# Shaping a minibinder against a Streptococcus uberis hydrolase

The target is an alpha/beta fold hydrolase from Streptococcus uberis, or possibly one domain of it: MLFHTKSGHHIYYEVHGKGKAIVCFHGNGQSVSYFKPQLPLAAAFQLILIDTPGHGQSSPLKEKLTFAAIATEVKELLDSLDLEDYVLVGHSDGANLAVAFEMYIPKTSQECY

The starting design is a minibinder of 63 residues: MPELLEVIAEIRLPDRTFIFAGPDTPRSRRAARRAERRLRRRYPDSTVFALEPGETLAEVLRQ

The predicted pose of the binder on its target:
């Protein structure tokens, strides 16, 4: 499935199963494929697998985005899904993204410009 | 049995939970503790569960 961000990017994501939502963030150089061995969990949970910008089937990037910028775009996607109570799972750089997403506090000096 | 993803830490907030997935190494545990400190500072009522080696994502989610 594709979600179109306000910046003009698109994010590819997959939804597997029903139940409590489990949002999975892959590490650098990975994609939704990293979490495919976890698909049996979809029998009891709703797995939401996300290709972050610059990875997999999401928008290619000419320049790397900061974790804060990536988190902002992912937040747009997750808000569109209207999730209430969910779990964030992060591997490697995906863990850093998950923390940035929860904080979703822009870097003060950079955002003021 | 499907290959299970090991997990290092679980941090619970009122409306969401963070799980940091392995491998279980000193570097990974330092990163999880740093994330815990950042989240506790913003959410002082958060709950952090230190996970035993070998705990899997499936096991933690059933709690």
């Amino acid at each position: 499935m594709l979600f179109h961000t306000k910046s003009g990017h698109h994010i590819y994501y997959e939804v597997h199963g029903k139940g409590k939502a489990i949002v999975c963030f892959h590490g650098n150089g990975q994609s939704v494929s990293y979490f495919k061995p976890q698909l049996p969990l979809a029998a009891a949970f709703q797995l939401i697998l996300i290709d972050t910008p610059g990875h997999g089937q999401s928008s290619p990037l000419k320049e790397k985005l900061t974790f804060a910028a990536i988190a902002t775009e992912v937040k747009e996607l997750l808000d569109s899904l209207d999730l209430e109570d969910y779990v964030l799972v992060g591997h490697s750089d995906g863990a850093n993204l998950a923390v940035a997403f929860e904080m979703y506090i822009p870097k003060t000096s950079q955002e003021c410009y | 049995m499907p290959e299970l993803l090991e997990v290092i830490a679980e941090i619970r907030l009122p409306d969401r939970t963070f799980i940091f997935a392995g491998p279980d190494t000193p570097r990974s545990r330092r990163a999880a503790r740093r994330a815990e400190r950042r989240l506790r500072r913003r959410y002082p009522d958060s709950t952090v569960f230190a996970l035993e080696p070998g705990e899997t994502l499936a096991e933690v989610l059933r709690q």

The site centres on a target strand, V87 to H91, which pairs with the binder's second strand through backbone hydrogen bonds. On one side, the binder meets a helical surface bearing target A95, A98, V99, E102 and M103. On the other, its N-terminal loop and second helix cover target I22, Y34, F35, Q38, L41 and F45.

Every structure and binding effect described here is computed, and none has been measured. Each step makes substitutions in the best design so far, called the reference.

## P2I and I19W

What happens when the N-terminal loop takes P2I and the second strand takes I19W? The variant comes out behind in the prediction, and the starting design remains the reference.

Binder P2 only grazes target P37, whereas binder I19 rests on target V87 and V89 and pairs with the L88 and G90 backbone. The variant cannot be placed reliably. Tryptophan may be too bulky here, but its effect is not separated from that of P2I.

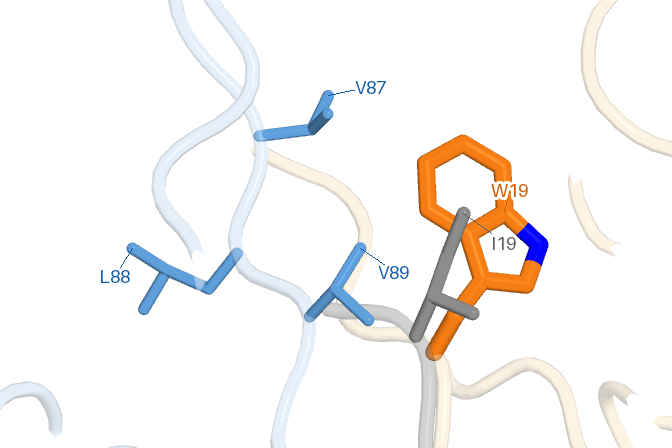
I19W is shown near target V87, L88 and V89, with the old side chain gray, the new one orange and target residues blue. In every panel, a dashed line is a polar contact in that particular model; some don't hold up in repeat predictions, and the text doesn't count them.

## L5S and I19L

How about I19L, together with L5S in the loop? This is also a poorer predicted binder, and neither substitution is kept.

Binder L5 lies against target Y34, F35 and Q38, a largely aromatic patch that a small, polar serine would probably cover poorly. Leucine at binder position 19 stays hydrophobic but loses the beta branching that suits strands. With no dependable model of the complex, either could be responsible.

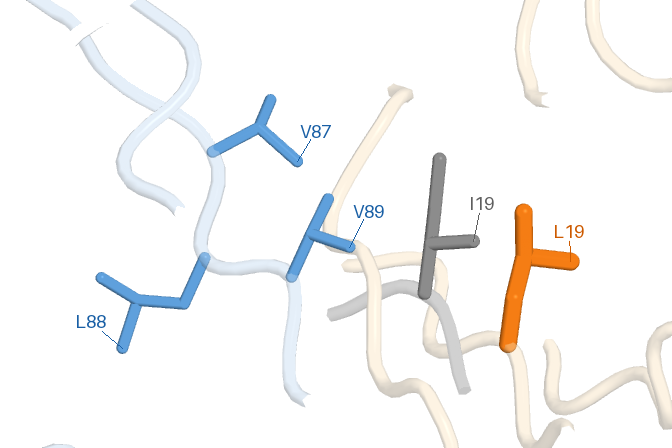
I19L is shown beside target V87, L88 and V89.

## L39I, L57K and L61E

What follows from L39I in the first helix, with L57K and L61E in the second? The prediction puts the trio behind, so the reference stands.

Binder L39 touches target E102, binder L57 sits on target L41 and V89, and binder L61 covers target I22 and F45. The variant's placement is uncertain. Charges facing those hydrophobic patches are a plausible cost, since burying them strips away water, though L39I may contribute.

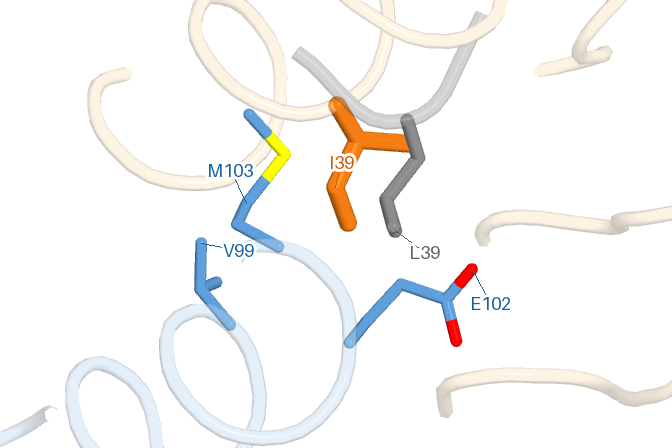
L39I appears with target V99, E102 and M103.

## L4P and G22A

What do two loop substitutions, L4P and G22A, do together? They come out far ahead in the prediction and define the new reference.

Binder position 4 skims target Q38 before and after, while position 22 gives up faint contact with target Y34 and H91. The gains lie elsewhere: binder P2 settles on target Q38 and L41, and binder E3 forms a backbone hydrogen bond with target P37. Binder L5 loses its backbone bond to target Q38, and binder F18 its contact with target E102. Proline and alanine both restrict the backbone more than the residues they replace, so the pair may help hold the loops in shape.

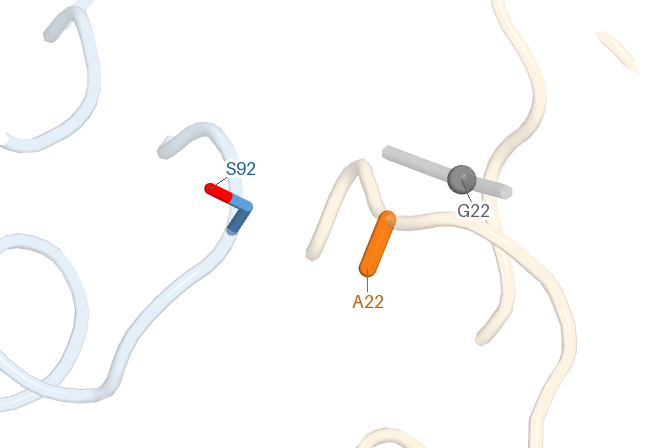
G22A is shown near target S92.

## R16E

What does reversing a charge in the second strand with R16E do? It gives a far poorer predicted binder, and arginine stays.

In the reference, binder R16 lies against target Y86 and hydrogen-bonds to it. The variant finds no convincing placement. Glutamate is shorter and may be repelled by target E102, the arginine's salt-bridge partner in the starting design.

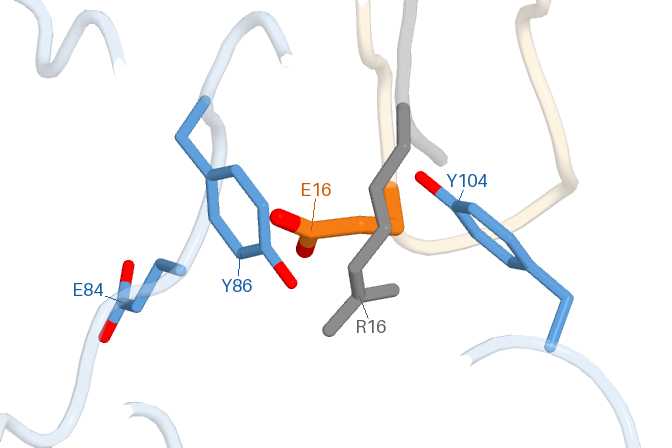
R16E is laid onto the earlier design's pose, with target E84, Y86 and Y104.

## M1W and A31F

Where do M1W at the N-terminus and A31F in the first helix leave the design? It falls far behind in the prediction, and both are dropped.

Binder M1 merely brushes target P40, and binder A31 has no lasting target contact. The variant's position is unresolved, and these contacts do not explain the loss. One possibility is that a large ring disturbs the binder's own fold.

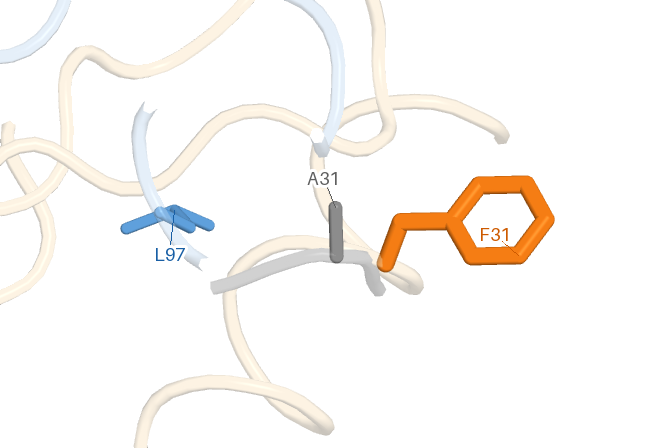
A31F is overlaid on the earlier design's pose, near target L97.

## D15R, F20Y and A50F

How does the design respond to D15R in a loop, F20Y in the second strand and A50F in the third? It is a better predicted binder, and all three enter the reference.

Binder position 15 trades a light touch on target D85 for light touches on target E102, Q110 and E111, acidic surroundings that may disfavor aspartate. Binder F20 only grazes target G90 in the outgoing reference, while the tyrosine rests on target A95. Position 50 makes no steady target contact either way. Binder R16 also gains packing on target L88, and binder L39 on target M103. No single substitution can take the credit.

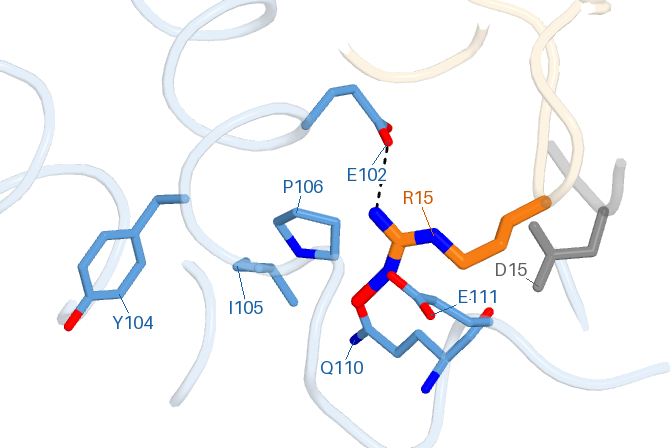
D15R is shown among target E102, Y104, I105, P106, Q110 and E111.

## A21L, R42Y and L61R

What if A21L in the second strand joins R42Y and L61R in the helices? The combination lands far behind in the prediction and is discarded.

Binder A21 fits against target H91 while its backbone bonds to target G90 and S92. Binder R42 leans on target M103, and binder L61 on target I22 and F45. No trustworthy complex emerges for the variant. Crowding at the strand's end and a charge on a hydrophobic patch are both reasonable suspects.

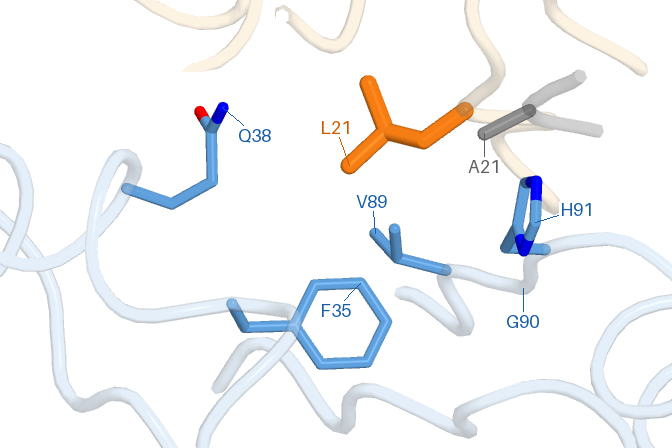
A21L appears with target F35, Q38, V89, G90 and H91.

## F18H and A22G

What comes of F18H in the second strand, with A22G restoring the loop's glycine? The prediction is about level, and the reference is unchanged.

Binder F18 covers target L88, A95, A98 and V99. Histidine keeps L88 and A98 and adds packing and a hydrogen bond to target E102. Position 22 remains in only faint contact. Binder R16 gains target F101 and binder R38 gains target V99, but packing on target V89 by I19 and on target M103 by L39 is lost, as is the backbone bond to target S92. These changes may roughly cancel.

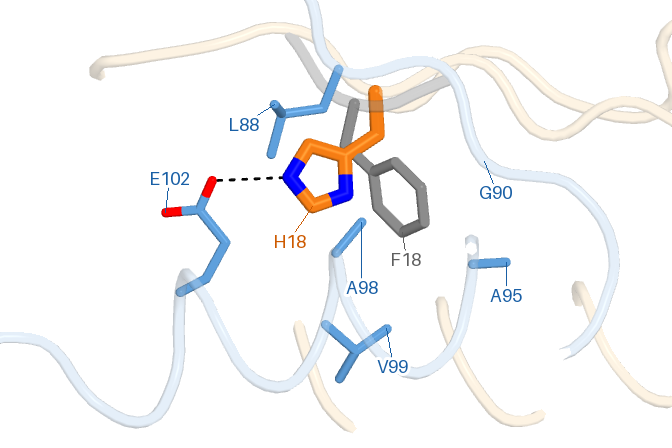
F18H is shown with target L88, G90, A95, A98, V99 and E102.

## R16F and I19L

How do R16F and I19L fare together in the second strand? They make a much poorer predicted binder and are not carried forward.

Leucine retains the contacts of binder I19. Phenylalanine lies on target Y86, L88, F101 and E102 and bonds to E102 through its backbone, but arginine's hydrogen bond to Y86 and salt bridge with E102 disappear. The binder shifts, gaining loop contacts with target E102 while losing packing at target V87, V99 and H91. Nonpolar bulk seems a poor replacement for arginine, although I19L may share the blame.

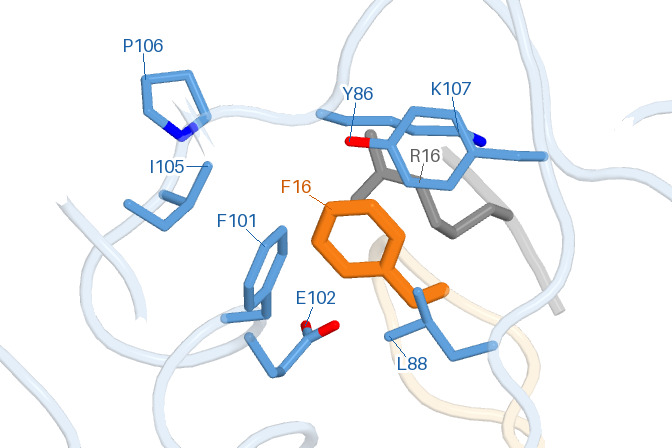
R16F is shown with target residues including Y86, L88, F101 and E102.

## P2K, A35L and L39N

What is the effect of P2K in the N-terminal loop, with A35L and L39N in the first helix? This set comes out far behind in the prediction, leaving the reference in place.

Binder K2 packs more closely on target P37 than proline does, and binder L35 only skims target A95, N96 and V99. Binder L39 covers target V99 and M103, whereas asparagine scarcely reaches V99. New hydrogen bonds form to target E102 and N96, but the binder's strand loses contacts at target V87, H91 and S92. The lost packing and pairing probably outweigh the additions.

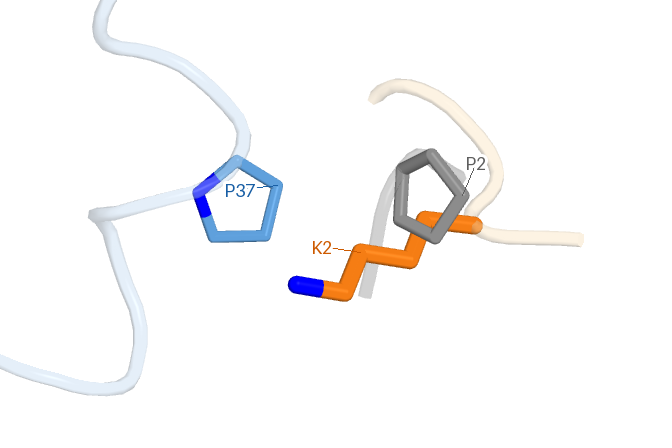
P2K is shown beside target P37.

## R15I and A22V

What happens with R15I and A22V, in the loops flanking the second strand? The result is a far poorer predicted binder, and neither is retained.

Binder position 15 stays in marginal contact, now with target D85 and E102. Binder V22 presses on target H91, while binder A21 loses both that contact and its backbone bond to target S92. Valine may displace its neighbor, and isoleucine offers acidic surroundings no polar partner. A new bond from binder R42 to the target M103 backbone evidently does not compensate.

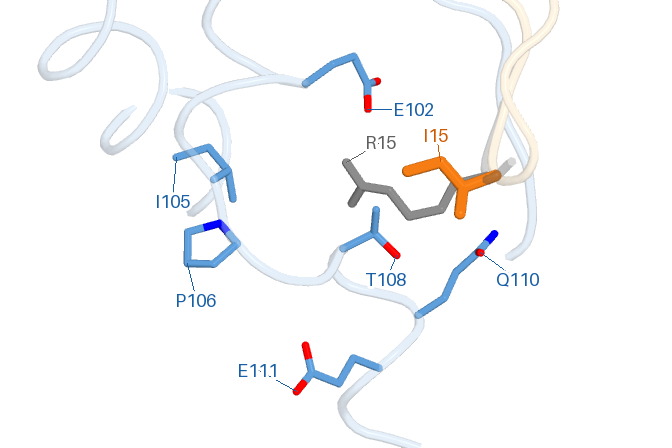
R15I appears with target E102, I105, P106, T108, Q110 and E111.

## T17M and A22E

And T17M in the second strand, paired with A22E in the following loop? The prediction places the pair far behind, and the reference holds.

Binder T17 sits on target V87 and pairs with the L88 backbone, while binder A22 lightly touches target H91 and S92. The variant has no reliable bound arrangement. Flexible methionine may support the strand less well, or glutamate may fit poorly at its end.

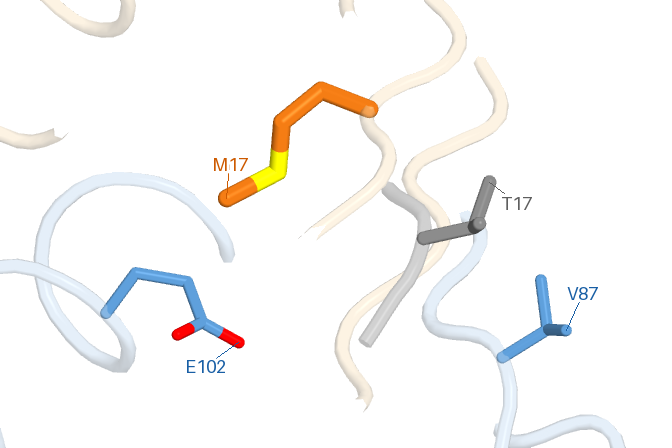
T17M is laid onto the earlier design's pose, with target V87 and E102.

## F18L

What does F18L do on its own in the second strand? It comes out ahead in the prediction and joins the reference.

Phenylalanine contacts target L88, A95, A98 and V99, and leucine keeps only A98 and V99. Contacts alone therefore do not explain the gain. A smaller hydrophobic side chain may sit more comfortably between the paired strands and the target's helix.

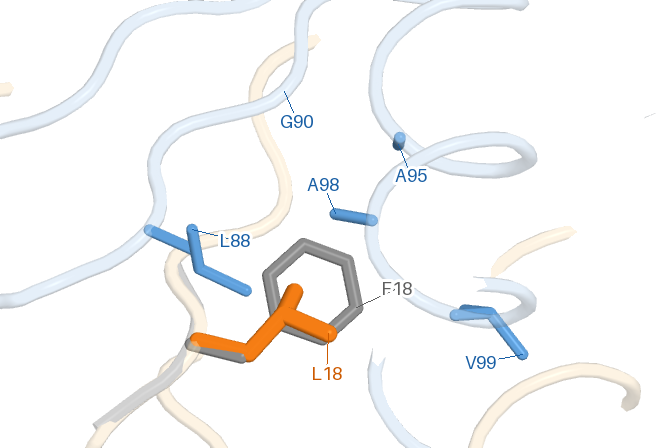
F18L is shown against target L88, G90, A95, A98 and V99.

## R16V and T17I

How does the second strand take two beta-branched substitutions, R16V and T17I? The variant is a far poorer predicted binder and is set aside.

Binder R16 reaches target Y86, L88 and E102, and binder T17 rests on target V87. The new complex cannot be modelled with confidence. Valine suits strands but lacks arginine's reach and charge, a likely cost given the other replacements at position 16. The share due to T17I is unknown.

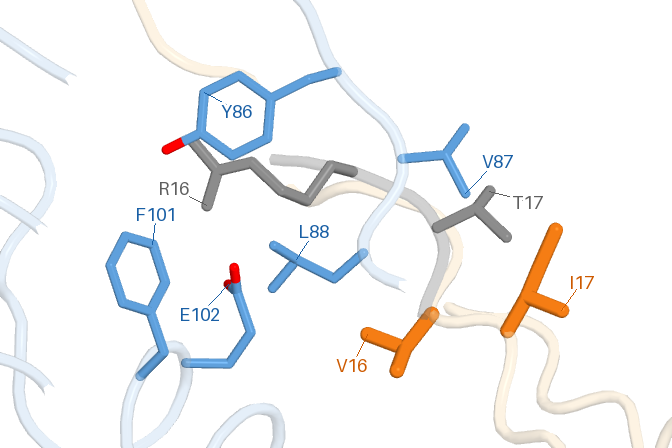
R16V and T17I are overlaid on the earlier design's pose, with target Y86, V87, L88, F101 and E102.

## T25I

What about T25I, in the loop before the first helix? It ends up far behind in the prediction, so threonine remains.

Binder T25 has no persistent target contact, and the variant lacks a clear placement, so the interface offers no explanation. Threonine may help organize the binder's own loop.

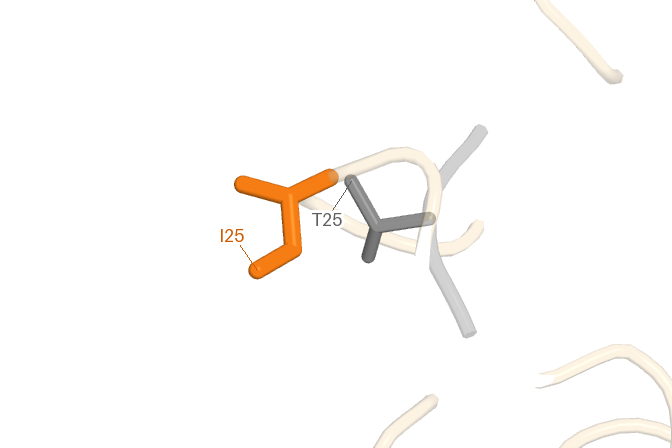
T25I is laid onto the earlier design's pose, with no target residue close enough to draw.

## R15Q and R62Y

Where do R15Q in the loop and R62Y in the second helix lead? They yield a better predicted binder, which becomes the reference.

In the outgoing reference, binder R15 forms salt bridges with target E102 and E111 and bonds to the target I105 backbone. Glutamine simply hydrogen-bonds to E102. Binder R62 has no steady partner, but tyrosine lies across target L41, A44 and F45. This wider hydrophobic coverage is a plausible source of the gain, though neither substitution is tested alone.

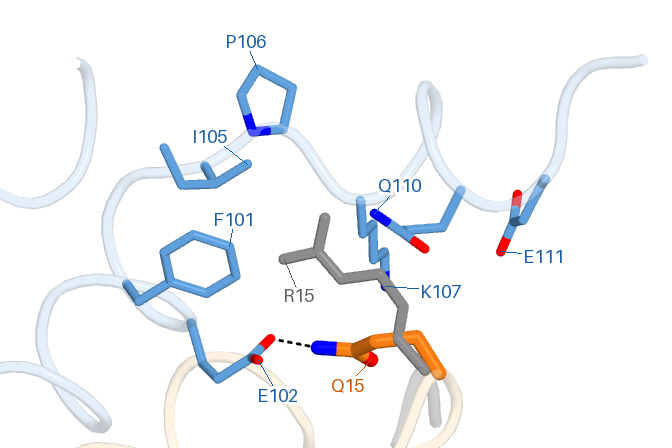
R15Q is shown with target residues including E102, I105, Q110 and E111.

## T17V

What changes when T17V swaps a hydroxyl for a methyl in the second strand? The design comes out behind in the prediction, and threonine is kept.

Valine preserves the packing on target V87 and the backbone pairing with target L88. Farther away, binder P2 leaves target Q38, P40 and L41 for P37, while binder L5 gains target H91 and binder A35 gains target V99. The local contacts do not explain the loss, though the rearranged N-terminal loop may.

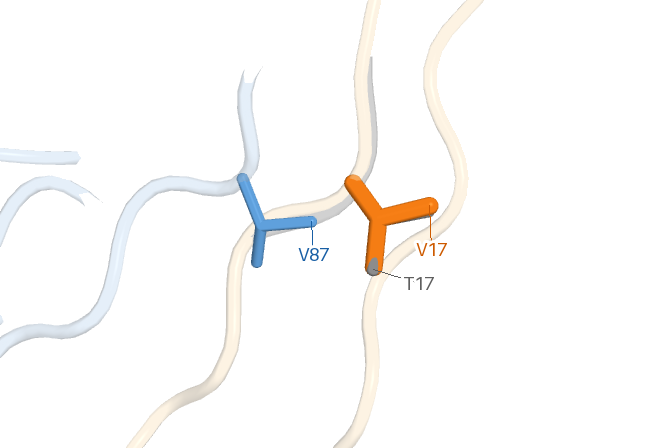
T17V is shown beside target V87.

## What this target wants from a binder

The best design carries L4P, D15Q, F18L, F20Y, G22A, A50F and R62Y. It is a far better predicted binder than the start, with a confidently modelled interface.

Its sequence is: MPEPLEVIAEIRLPQRTLIYAAPDTPRSRRAARRAERRLRRRYPDSTVFFLEPGETLAEVLYQ

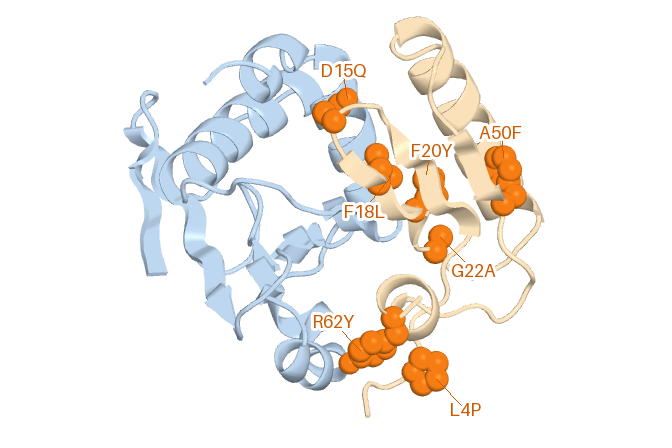
The whole final complex is shown with the target pale blue, the binder pale orange and side chains that differ from the start as orange spheres.

The predictions favor a binder strand whose T17, I19 and A21 pair with the backbone of target L88, G90 and S92. Single substitutions support arginine over glutamate at binder position 16, facing target Y86 and E102, along with threonine over valine at 17 and leucine over phenylalanine at 18.

Evidence elsewhere comes from combined substitutions and is less specific. It favors isoleucine at binder position 19, small residues at 21 and 22, a polar, nonacidic residue at 15 and a proline-rich N-terminal loop. Hydrophobic cover completes the interface: binder L5 on target Y34 and F35, binder Y20 and L39 on the helix from target A95 to M103, and binder L57, L61 and Y62 around target L41 and F45.

The predictions argue against charges at binder positions 57 and 61, bulk at the end of the paired strand, and giving up R16. They also favor keeping binder T25, even though it makes no steady contact with the target.